# Nanobody changes against a Bordetella carboxypeptidase regulatory-like domain

The nanobody covered a surface made of a helix, neighbouring strands and a loop on a carboxypeptidase regulatory-like domain-containing protein from Bordetella. The patch mixed hydrophobic side chains with polar and positively charged ones. All structures and binding effects here were computed, not measured.

Target sequence (possibly one domain of the protein): MSSRFHQAKLACVAVAMLVASGAAWSQDGKPEVRTLGAISYVSGGVGHEEVTYMRSISSQYNLQLLFALSDGGAYVSDVDVRIKSESGQELMAVKSDGPMFYAKLPAGTYEVTATYGGKPQTRKATVADKGAASMKFSWAGPT

Starting nanobody: DVQLQASGGGSVQAGGSLRLSCVASQNLDDFYELGWYRQVPGSQRERVALIFLQWIIYAGSVEGRFTISRDNAKNSIYLQMNNLKPEDSAVYYCRAVGRNTYWGQGTQVTVSS

The predicted pose of the binder on its target:
């Protein structure tokens, strides 16, 4: 019982981060690192400069996601990202600022759900203190 | 400026294999995206396989049959094409994206029934 109350409070904080992300961007146009309890995350990769920046900080994050269309080659932004603990506790529910999404999570196994165009995809990610779990989510383009 | 030299095309029967190569005039680490596109006459170039940073992306039609790879020491990217089908017949182009986008000259792949 008590562990669920703690994890539920973390989920409420994630909702507040969604509101904040809609109001402000980083000062220099660089992707802004955000914090949600013990979790940090950053999303970007819109254009050359953001890709270069995301590459430069990638070693600080043990979960690294890419969002793309399967046909046509386009990378996509505004992906809804939900991360749950192995026990089902929601830790994060945010919208990506770009096609790249990095998070620093405590070592463990997580359920990652990415939703684009109302189409969710869910995968398990196991992250460690060193290295990164790297995964790509793809959606069919318009037909 | 950056030069990309593609090679390894040819004619094979369906079910055969080919390996395409693309040699860059500078270190591959200067690019965040490296890949192969293909074009049939009358159509737009389509993505076949990419290396985007640490991610590898395949077109659905080639996944499981084609493998993209790189050799930084030789400034080269490769496309291993197995179990080729007539629908794979096209001109194949390598591409590198960094500060600018660079295209190689095409190499023809022809798969006969």
């Amino acid at each position: 019982m008590s562990s669920r109350f703690h994890q539920a409070k973390l989920a409420c904080v994630a909702v507040a981060m969604l509101v904040a992300s809609g109001a402000a961007w980083s000062q220099d146009g660089k992707p802004e690192v955000r914090t949600l309890g013990a979790i940090s995350y950053v999303s970007g990769g819109v254009g050359h400069e953001e890709v270069t920046y995301m590459r430069s900080i990638s070693s600080q994050y043990n979960l690294q996601l890419l969002f793309a269309l399967s046909d046509g080659g386009a990378y996509v932004s505004d992906v809804d990202v939900r991360i749950k603990s192995e026990s089902g506790q929601e830790l994060m529910a945010v919208k990506s600022d770009g096609p790249m999404f990095y998070a620093k999570l405590p070592a463990g196994t997580y359920e990652v759900t990415a939703t684009y165009g109302g189409k969710p995809q869910t995968r398990k990610a196991t992250v460690a203190d060193k290295g990164a779990a790297s995964m790509k989510f793809s959606w069919a383009g318009p037909t | 400026d950056v030069q990309l030299q593609a090679s390894g095309g040819g004619s094979v029967q369906a079910g055969g294999s080919l390996r395409l190569s693309c040699v860059a005039s500078q270190n591959l680490d200067d690019f965040y995206e490296l890949g192969w596109y293909r074009q049939v006459p009358g159509s737009q170039r389509e993505r076949v396989a990419l290396i985007f940073l640490q991610w590898i992306i395949y077109a659905g039609s080639v996944e499981g049959r084609f493998t993209i790879s790189r050799d930084n020491a030789k400034n080269s990217i490769y496309l291993q094409m197995n179990n080729l089908k007539p629908e794979d017949s096209a001109v194949y182009y390598c591409r590198a994206v960094g500060r600018n986008t660079y295209w190689g000259q095409g190499t023809q792949v022809t798969v006969s029934s």

Numbering runs sequentially along each chain, with no antibody scheme. The target's helix contributed H48, V51 and R55, its strands Q64 to L66, M100 and S134 to K136, and its loop L69 to Y75. Each mutant was made from the best design so far and compared with it. Every change was in the nanobody.

## 1. R99K

Predicted affinity fell with R99K. In CDR3, R99 had only grazed the target's H48, yet the lysine version could not be placed reliably on the target. The positive charge was preserved, and so faint a contact did not explain the loss.

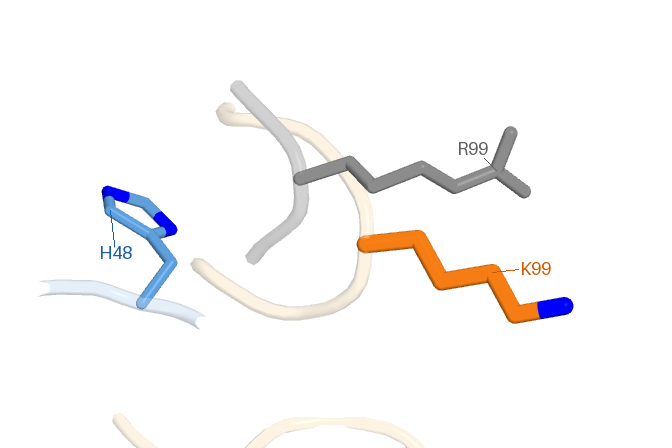
R99K near the target's H48, with the old side chain in gray, the new one in orange and target residues in blue. In every panel, a dashed line is a polar contact in that particular model; a bond that most other predictions lack is treated as absent in the text.

## 2. Y32S and W55N

Combining Y32S with W55N made the modelled interaction far weaker. Y32 in CDR1 had rested against the target's H48 and V51. W55 in CDR2 had covered the target's Q64, L65, L66 and M100, hydrogen bonding to S134 and the M135 backbone. Small polar replacements probably left too little surface for packing, and the binding orientation became uncertain. Their separate costs were unknown.

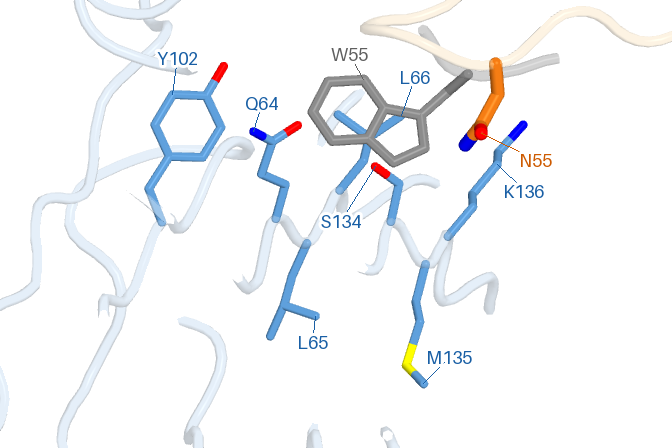
W55N with the target's Q64 to L66, Y102 and S134 to K136.

## 3. R99G

R99G was much less likely to bind, by the model. Only a marginal contact with the target's H48 was at stake, but no trustworthy complex emerged. Glycine may have made CDR3 too flexible, although the contacts could not show that.

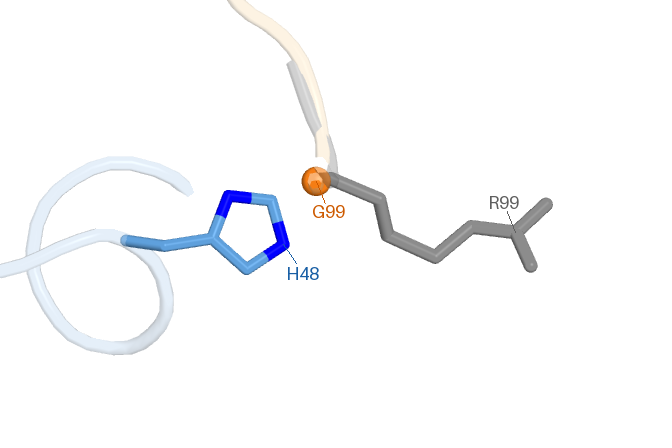
R99G near the target's H48, overlaid on the earlier design's pose.

## 4. W55F

With W55F, predicted affinity dropped sharply, and the model found no convincing placement. Phenylalanine is aromatic but smaller than tryptophan, and its ring cannot donate a hydrogen bond. An aromatic ring alone was apparently insufficient on the target's strands around L66 and M135.

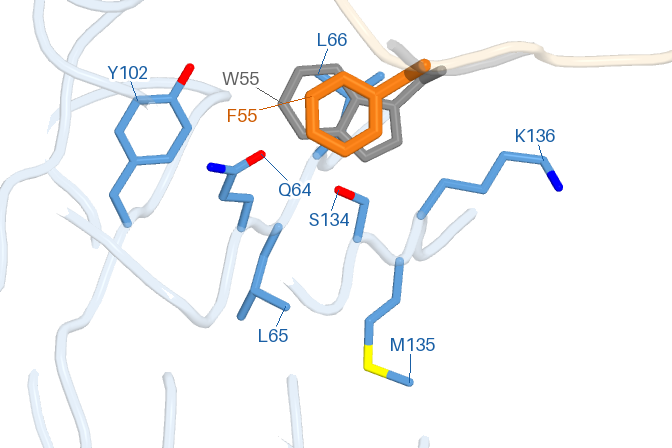
W55F beside the target's Q64 to L66, Y102 and S134 to K136.

## 5. W55H

W55H greatly weakened the modelled interaction, leaving the docking uncertain. Histidine offered a ring nitrogen able to donate a hydrogen bond, but much less hydrophobic surface to lay over the target's L65 and L66. Together with W55F, this suggested that the site needed tryptophan's full fused rings.

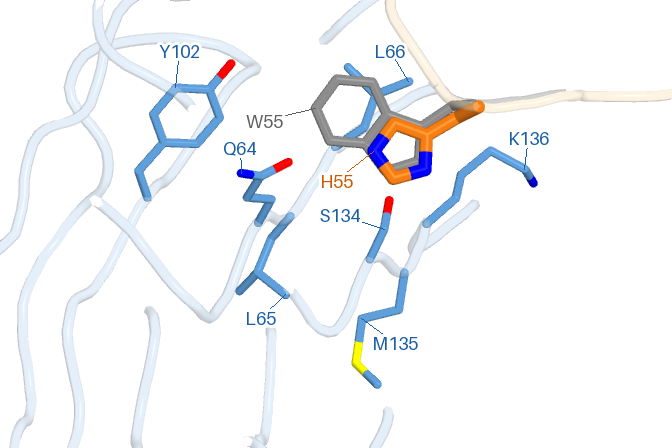
W55H overlaid on the earlier pose, with the target's Q64 to L66, Y102 and S134 to K136.

## 6. F52K and R99N

The mutant carrying F52K and R99N was far less likely to bind, by the model. F52 in CDR2 had nestled among the target's V51, L66, Y75 and M100, a poor environment for a charge, while R99 had skimmed H48. No dependable arrangement remained. Burying lysine was a plausible cause, but other changes at 99 had been harmful on their own.

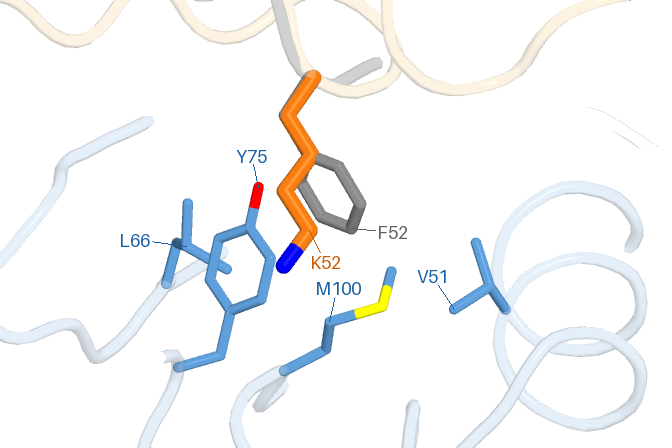
F52K overlaid on the earlier pose, among the target's V51, L66, Y75 and M100.

## 7. I57D

Predicted affinity rose with I57D. Isoleucine in CDR2 had leaned on the target's K136, and aspartate formed a salt bridge with it, which probably explained the gain. Elsewhere, the nanobody's R99 settled against the target's H48, while W55 lost its hydrogen bond to the target's S134. This became the best design so far.

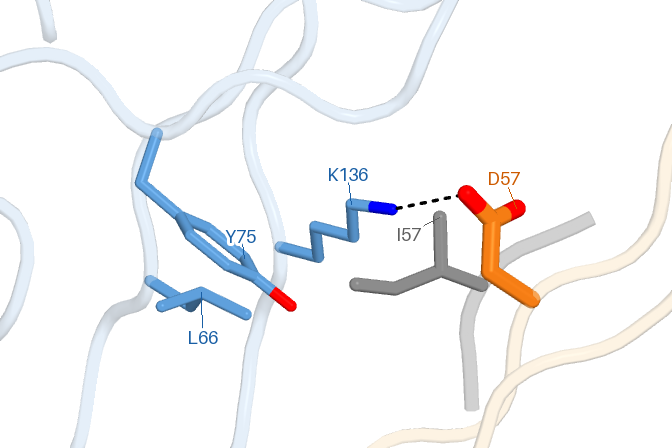
I57D with the target's L66, Y75 and K136.

## 8. W55L

The modelled interaction got much weaker with W55L. In the I57D background, tryptophan had lain against the target's Q64, L65, L66 and S134 and hydrogen bonded to the M135 backbone. Leucine gave no reliable complex, presumably because it supplied hydrophobicity without the broad, flat face or the donor group.

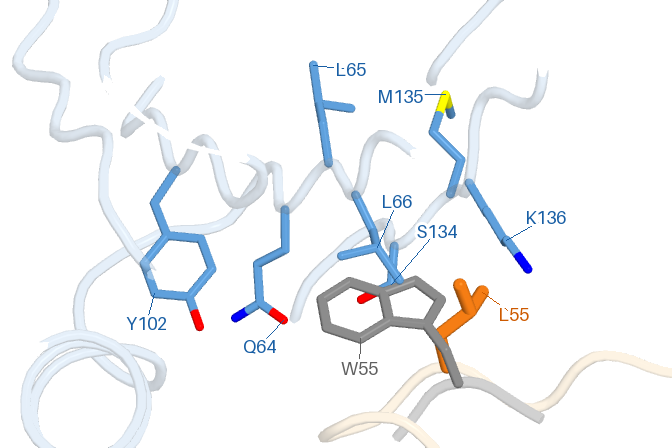
W55L beside the target's Q64 to L66, Y102 and S134 to K136.

## 9. L53K

L53K brought a large fall in predicted affinity. L53 in CDR2 had sat against the target's R55 and M100, whereas the lysine mutant had no well-defined position on the target. A positive charge beside an arginine and a methionine likely added repulsion while spoiling a hydrophobic contact.

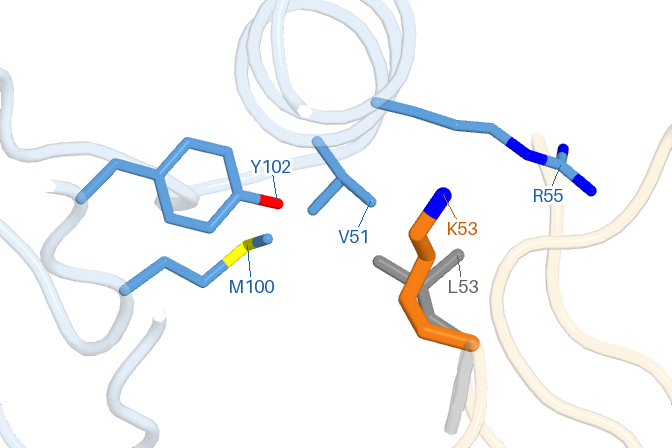
L53K overlaid on the earlier pose, with the target's V51, R55, M100 and Y102.

## 10. D29F

By the model, D29F made binding far less likely. D29 in CDR1 had held the target's R55 through a salt bridge and a backbone hydrogen bond. Phenylalanine removed the negative charge and added bulk, either of which could explain why the model no longer placed the nanobody with confidence.

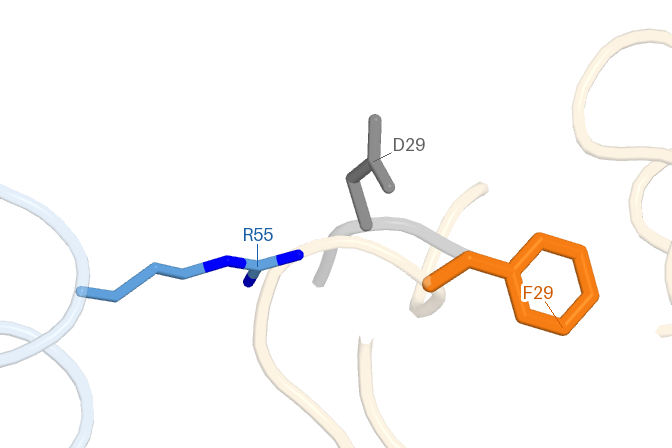
D29F overlaid on the earlier pose, beside the target's R55.

## 11. L50W

L50W strengthened the modelled interaction. Leucine in CDR2 had hardly reached the target's Y75, while tryptophan hydrogen bonded to it and lay against G72. Glycine leaves the backbone exposed, so this loop probably suited a large, flat ring. The nanobody's D57 also gained packing against the target's K136. The best design so far now carried L50W and I57D.

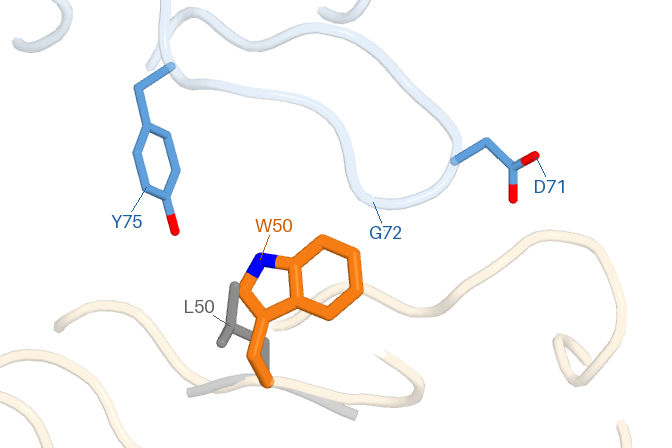
L50W with the target's D71, G72 and Y75.

## 12. Y32G and L53P

Predicted affinity fell steeply when Y32G was paired with L53P. Y32 had covered the target's H48 and V51, and L53 had contacted V51, R55 and M100. Glycine removed a side chain and proline restricted the backbone, so either could have disrupted the fit against the helix. No credible docking remained to tell them apart.

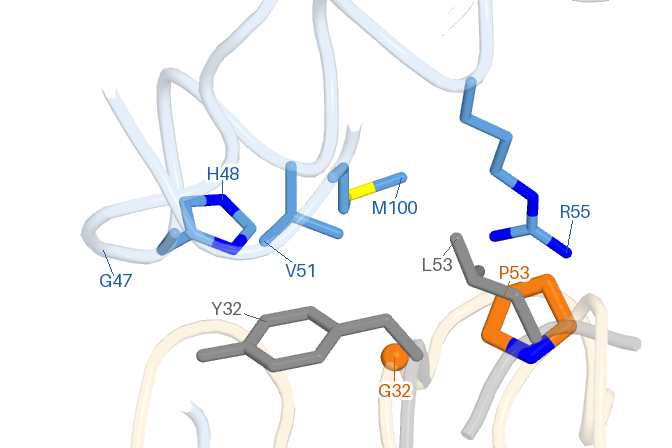
Y32G and L53P overlaid on the earlier pose, with the target's G47, H48, V51, R55 and M100.

## 13. Y58F

Y58F left predicted affinity about the same. Neither ring at this CDR2 position made a lasting contact with the target, so the hydroxyl seemed dispensable. The change was not carried forward.

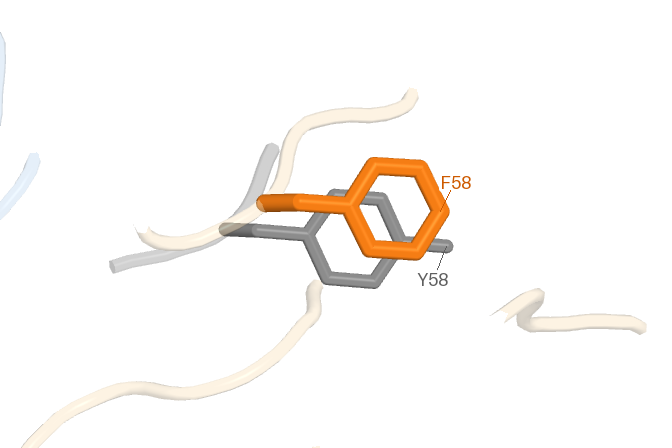
Y58F, with no target residue close enough to draw.

## 14. G98L

The modelled interaction weakened with G98L. G98 in CDR3 had hydrogen bonded to the target's H48 through its backbone, and leucine replaced that bond with side-chain packing. The nanobody's D57 also lost its packing against the target's K136. Glycine's small size may have allowed the close approach that the hydrogen bond required.

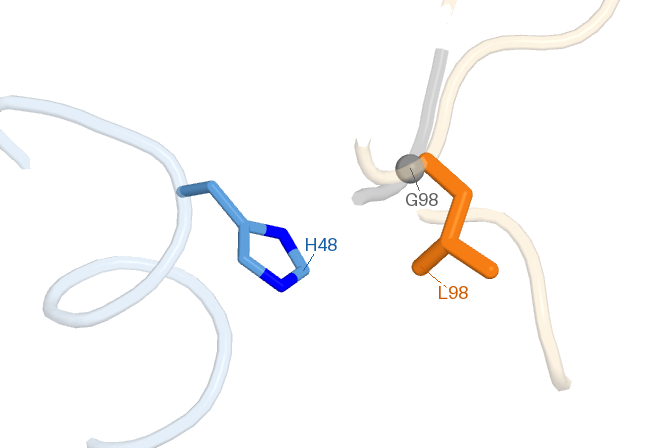
G98L beside the target's H48.

## 15. D29S and Q54M

Together, D29S and Q54M lowered predicted affinity a great deal. Serine kept the backbone hydrogen bond to the target's R55 but lost the salt bridge. Q54 in CDR2 had hydrogen bonded to the target's Q64 and S134, whereas methionine only brushed those residues, S58 and Y102.

The nanobody's framework R47 and its W55 gained packing against the target's G72 and M100, respectively. The lost polar contacts probably outweighed that, though neither change was tested alone.

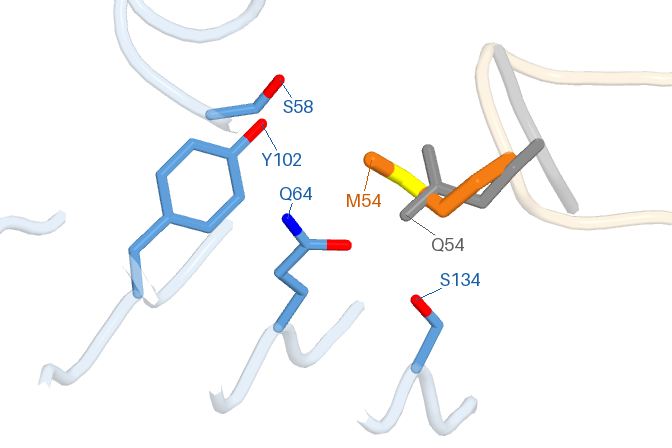
Q54M with the target's S58, Q64, Y102 and S134.

## 16. D57L and R99E

With D57L and R99E, the nanobody was more likely to bind, by the model. Leucine gave up the salt bridge to the target's K136 but stayed against that lysine and also reached L66. Glutamate, like arginine, only grazed the target's H48. Elsewhere, the nanobody's Y32 gained a hydrogen bond to H48, and W50 gained packing against the target's G73.

Lysine has a hydrocarbon stem and a charged tip, which may explain why both leucine and aspartate could partner it. The gain could not be assigned to either change alone, and both joined L50W in the best design so far.

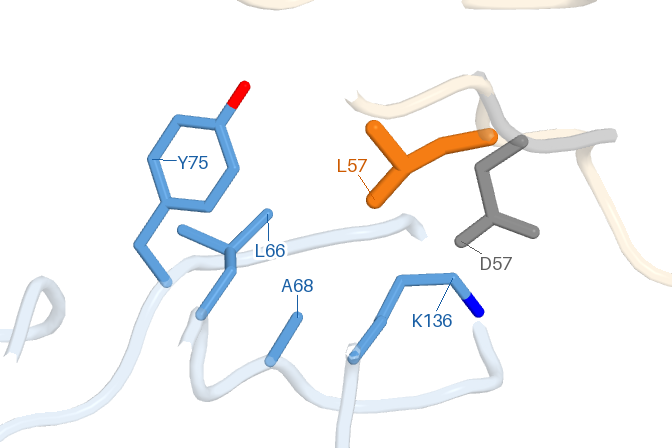
D57L with the target's L66, A68, Y75 and K136.

## 17. F31R

F31R made the modelled interaction far weaker. F31 in CDR1 had made only glancing contact with the target's R55, yet the mutant could not be docked reliably. Repulsion between the arginines, or loss of a ring supporting CDR1, might have been responsible.

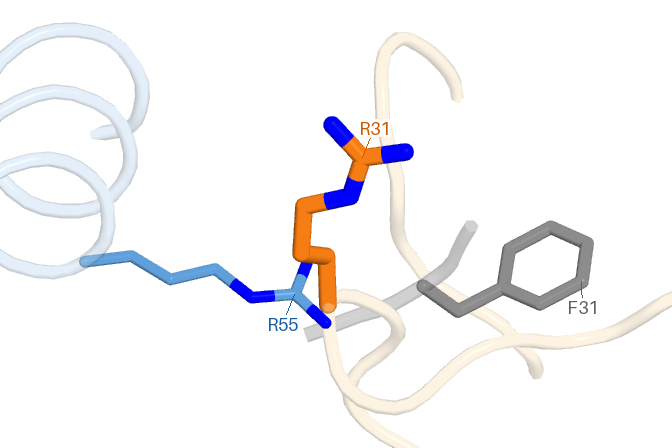
F31R overlaid on the earlier pose, near the target's R55.

## 18. F31Y

Predicted affinity was essentially unchanged by F31Y. Tyrosine skimmed the target's R55 just as phenylalanine had, consistent with this position tolerating an uncharged aromatic ring. The change was not kept.

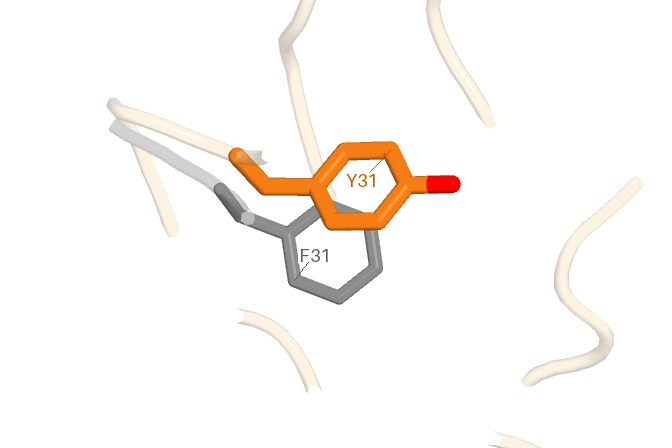
F31Y, with no target residue near enough to be shown.

## What the predictions favored

The best design overall was mutant 16, carrying L50W, I57L and R99E relative to the start. Its predicted affinity was far higher than the starting nanobody's, and its interface was modelled with confidence.

Final nanobody: DVQLQASGGGSVQAGGSLRLSCVASQNLDDFYELGWYRQVPGSQRERVAWIFLQWILYAGSVEGRFTISRDNAKNSIYLQMNNLKPEDSAVYYCRAVGENTYWGQGTQVTVSS

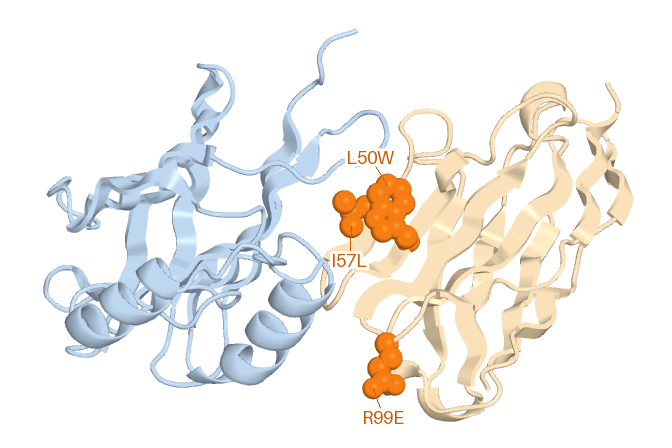
The final complex, with the target in pale blue, the nanobody in pale orange and side chains that differ from the start as orange spheres.

The predictions favored a hydrophobic core built from CDR2. The nanobody's F52 and L53 covered the patch around the target's M100, while W55 lay across Q64 to L66 and hydrogen bonded to the M135 backbone. No replacement tried matched that tryptophan. Another tryptophan at 50 suited the target's glycine-containing loop and Y75. Opposite the target's K136, aspartate at 57 improved on isoleucine, and leucine did better still when accompanied by E99.

Around that core, the favored designs kept specific polar partners: the nanobody's D29 by the target's R55, Q54 by Q64 and S134, E33 by Y75 (never varied), and Y32 and the G98 backbone by H48. The evidence for Y32, F52 and Q54 came only from paired changes.

The predictions argued against shrinking W55, adding bulk at 98, removing the acid at 29, or placing positive charges near the target's R55 or hydrophobic patch. They also warned against treating lightly contacting positions as free to vary, since changes at the nanobody's 31 and 99 could sharply lower predicted affinity.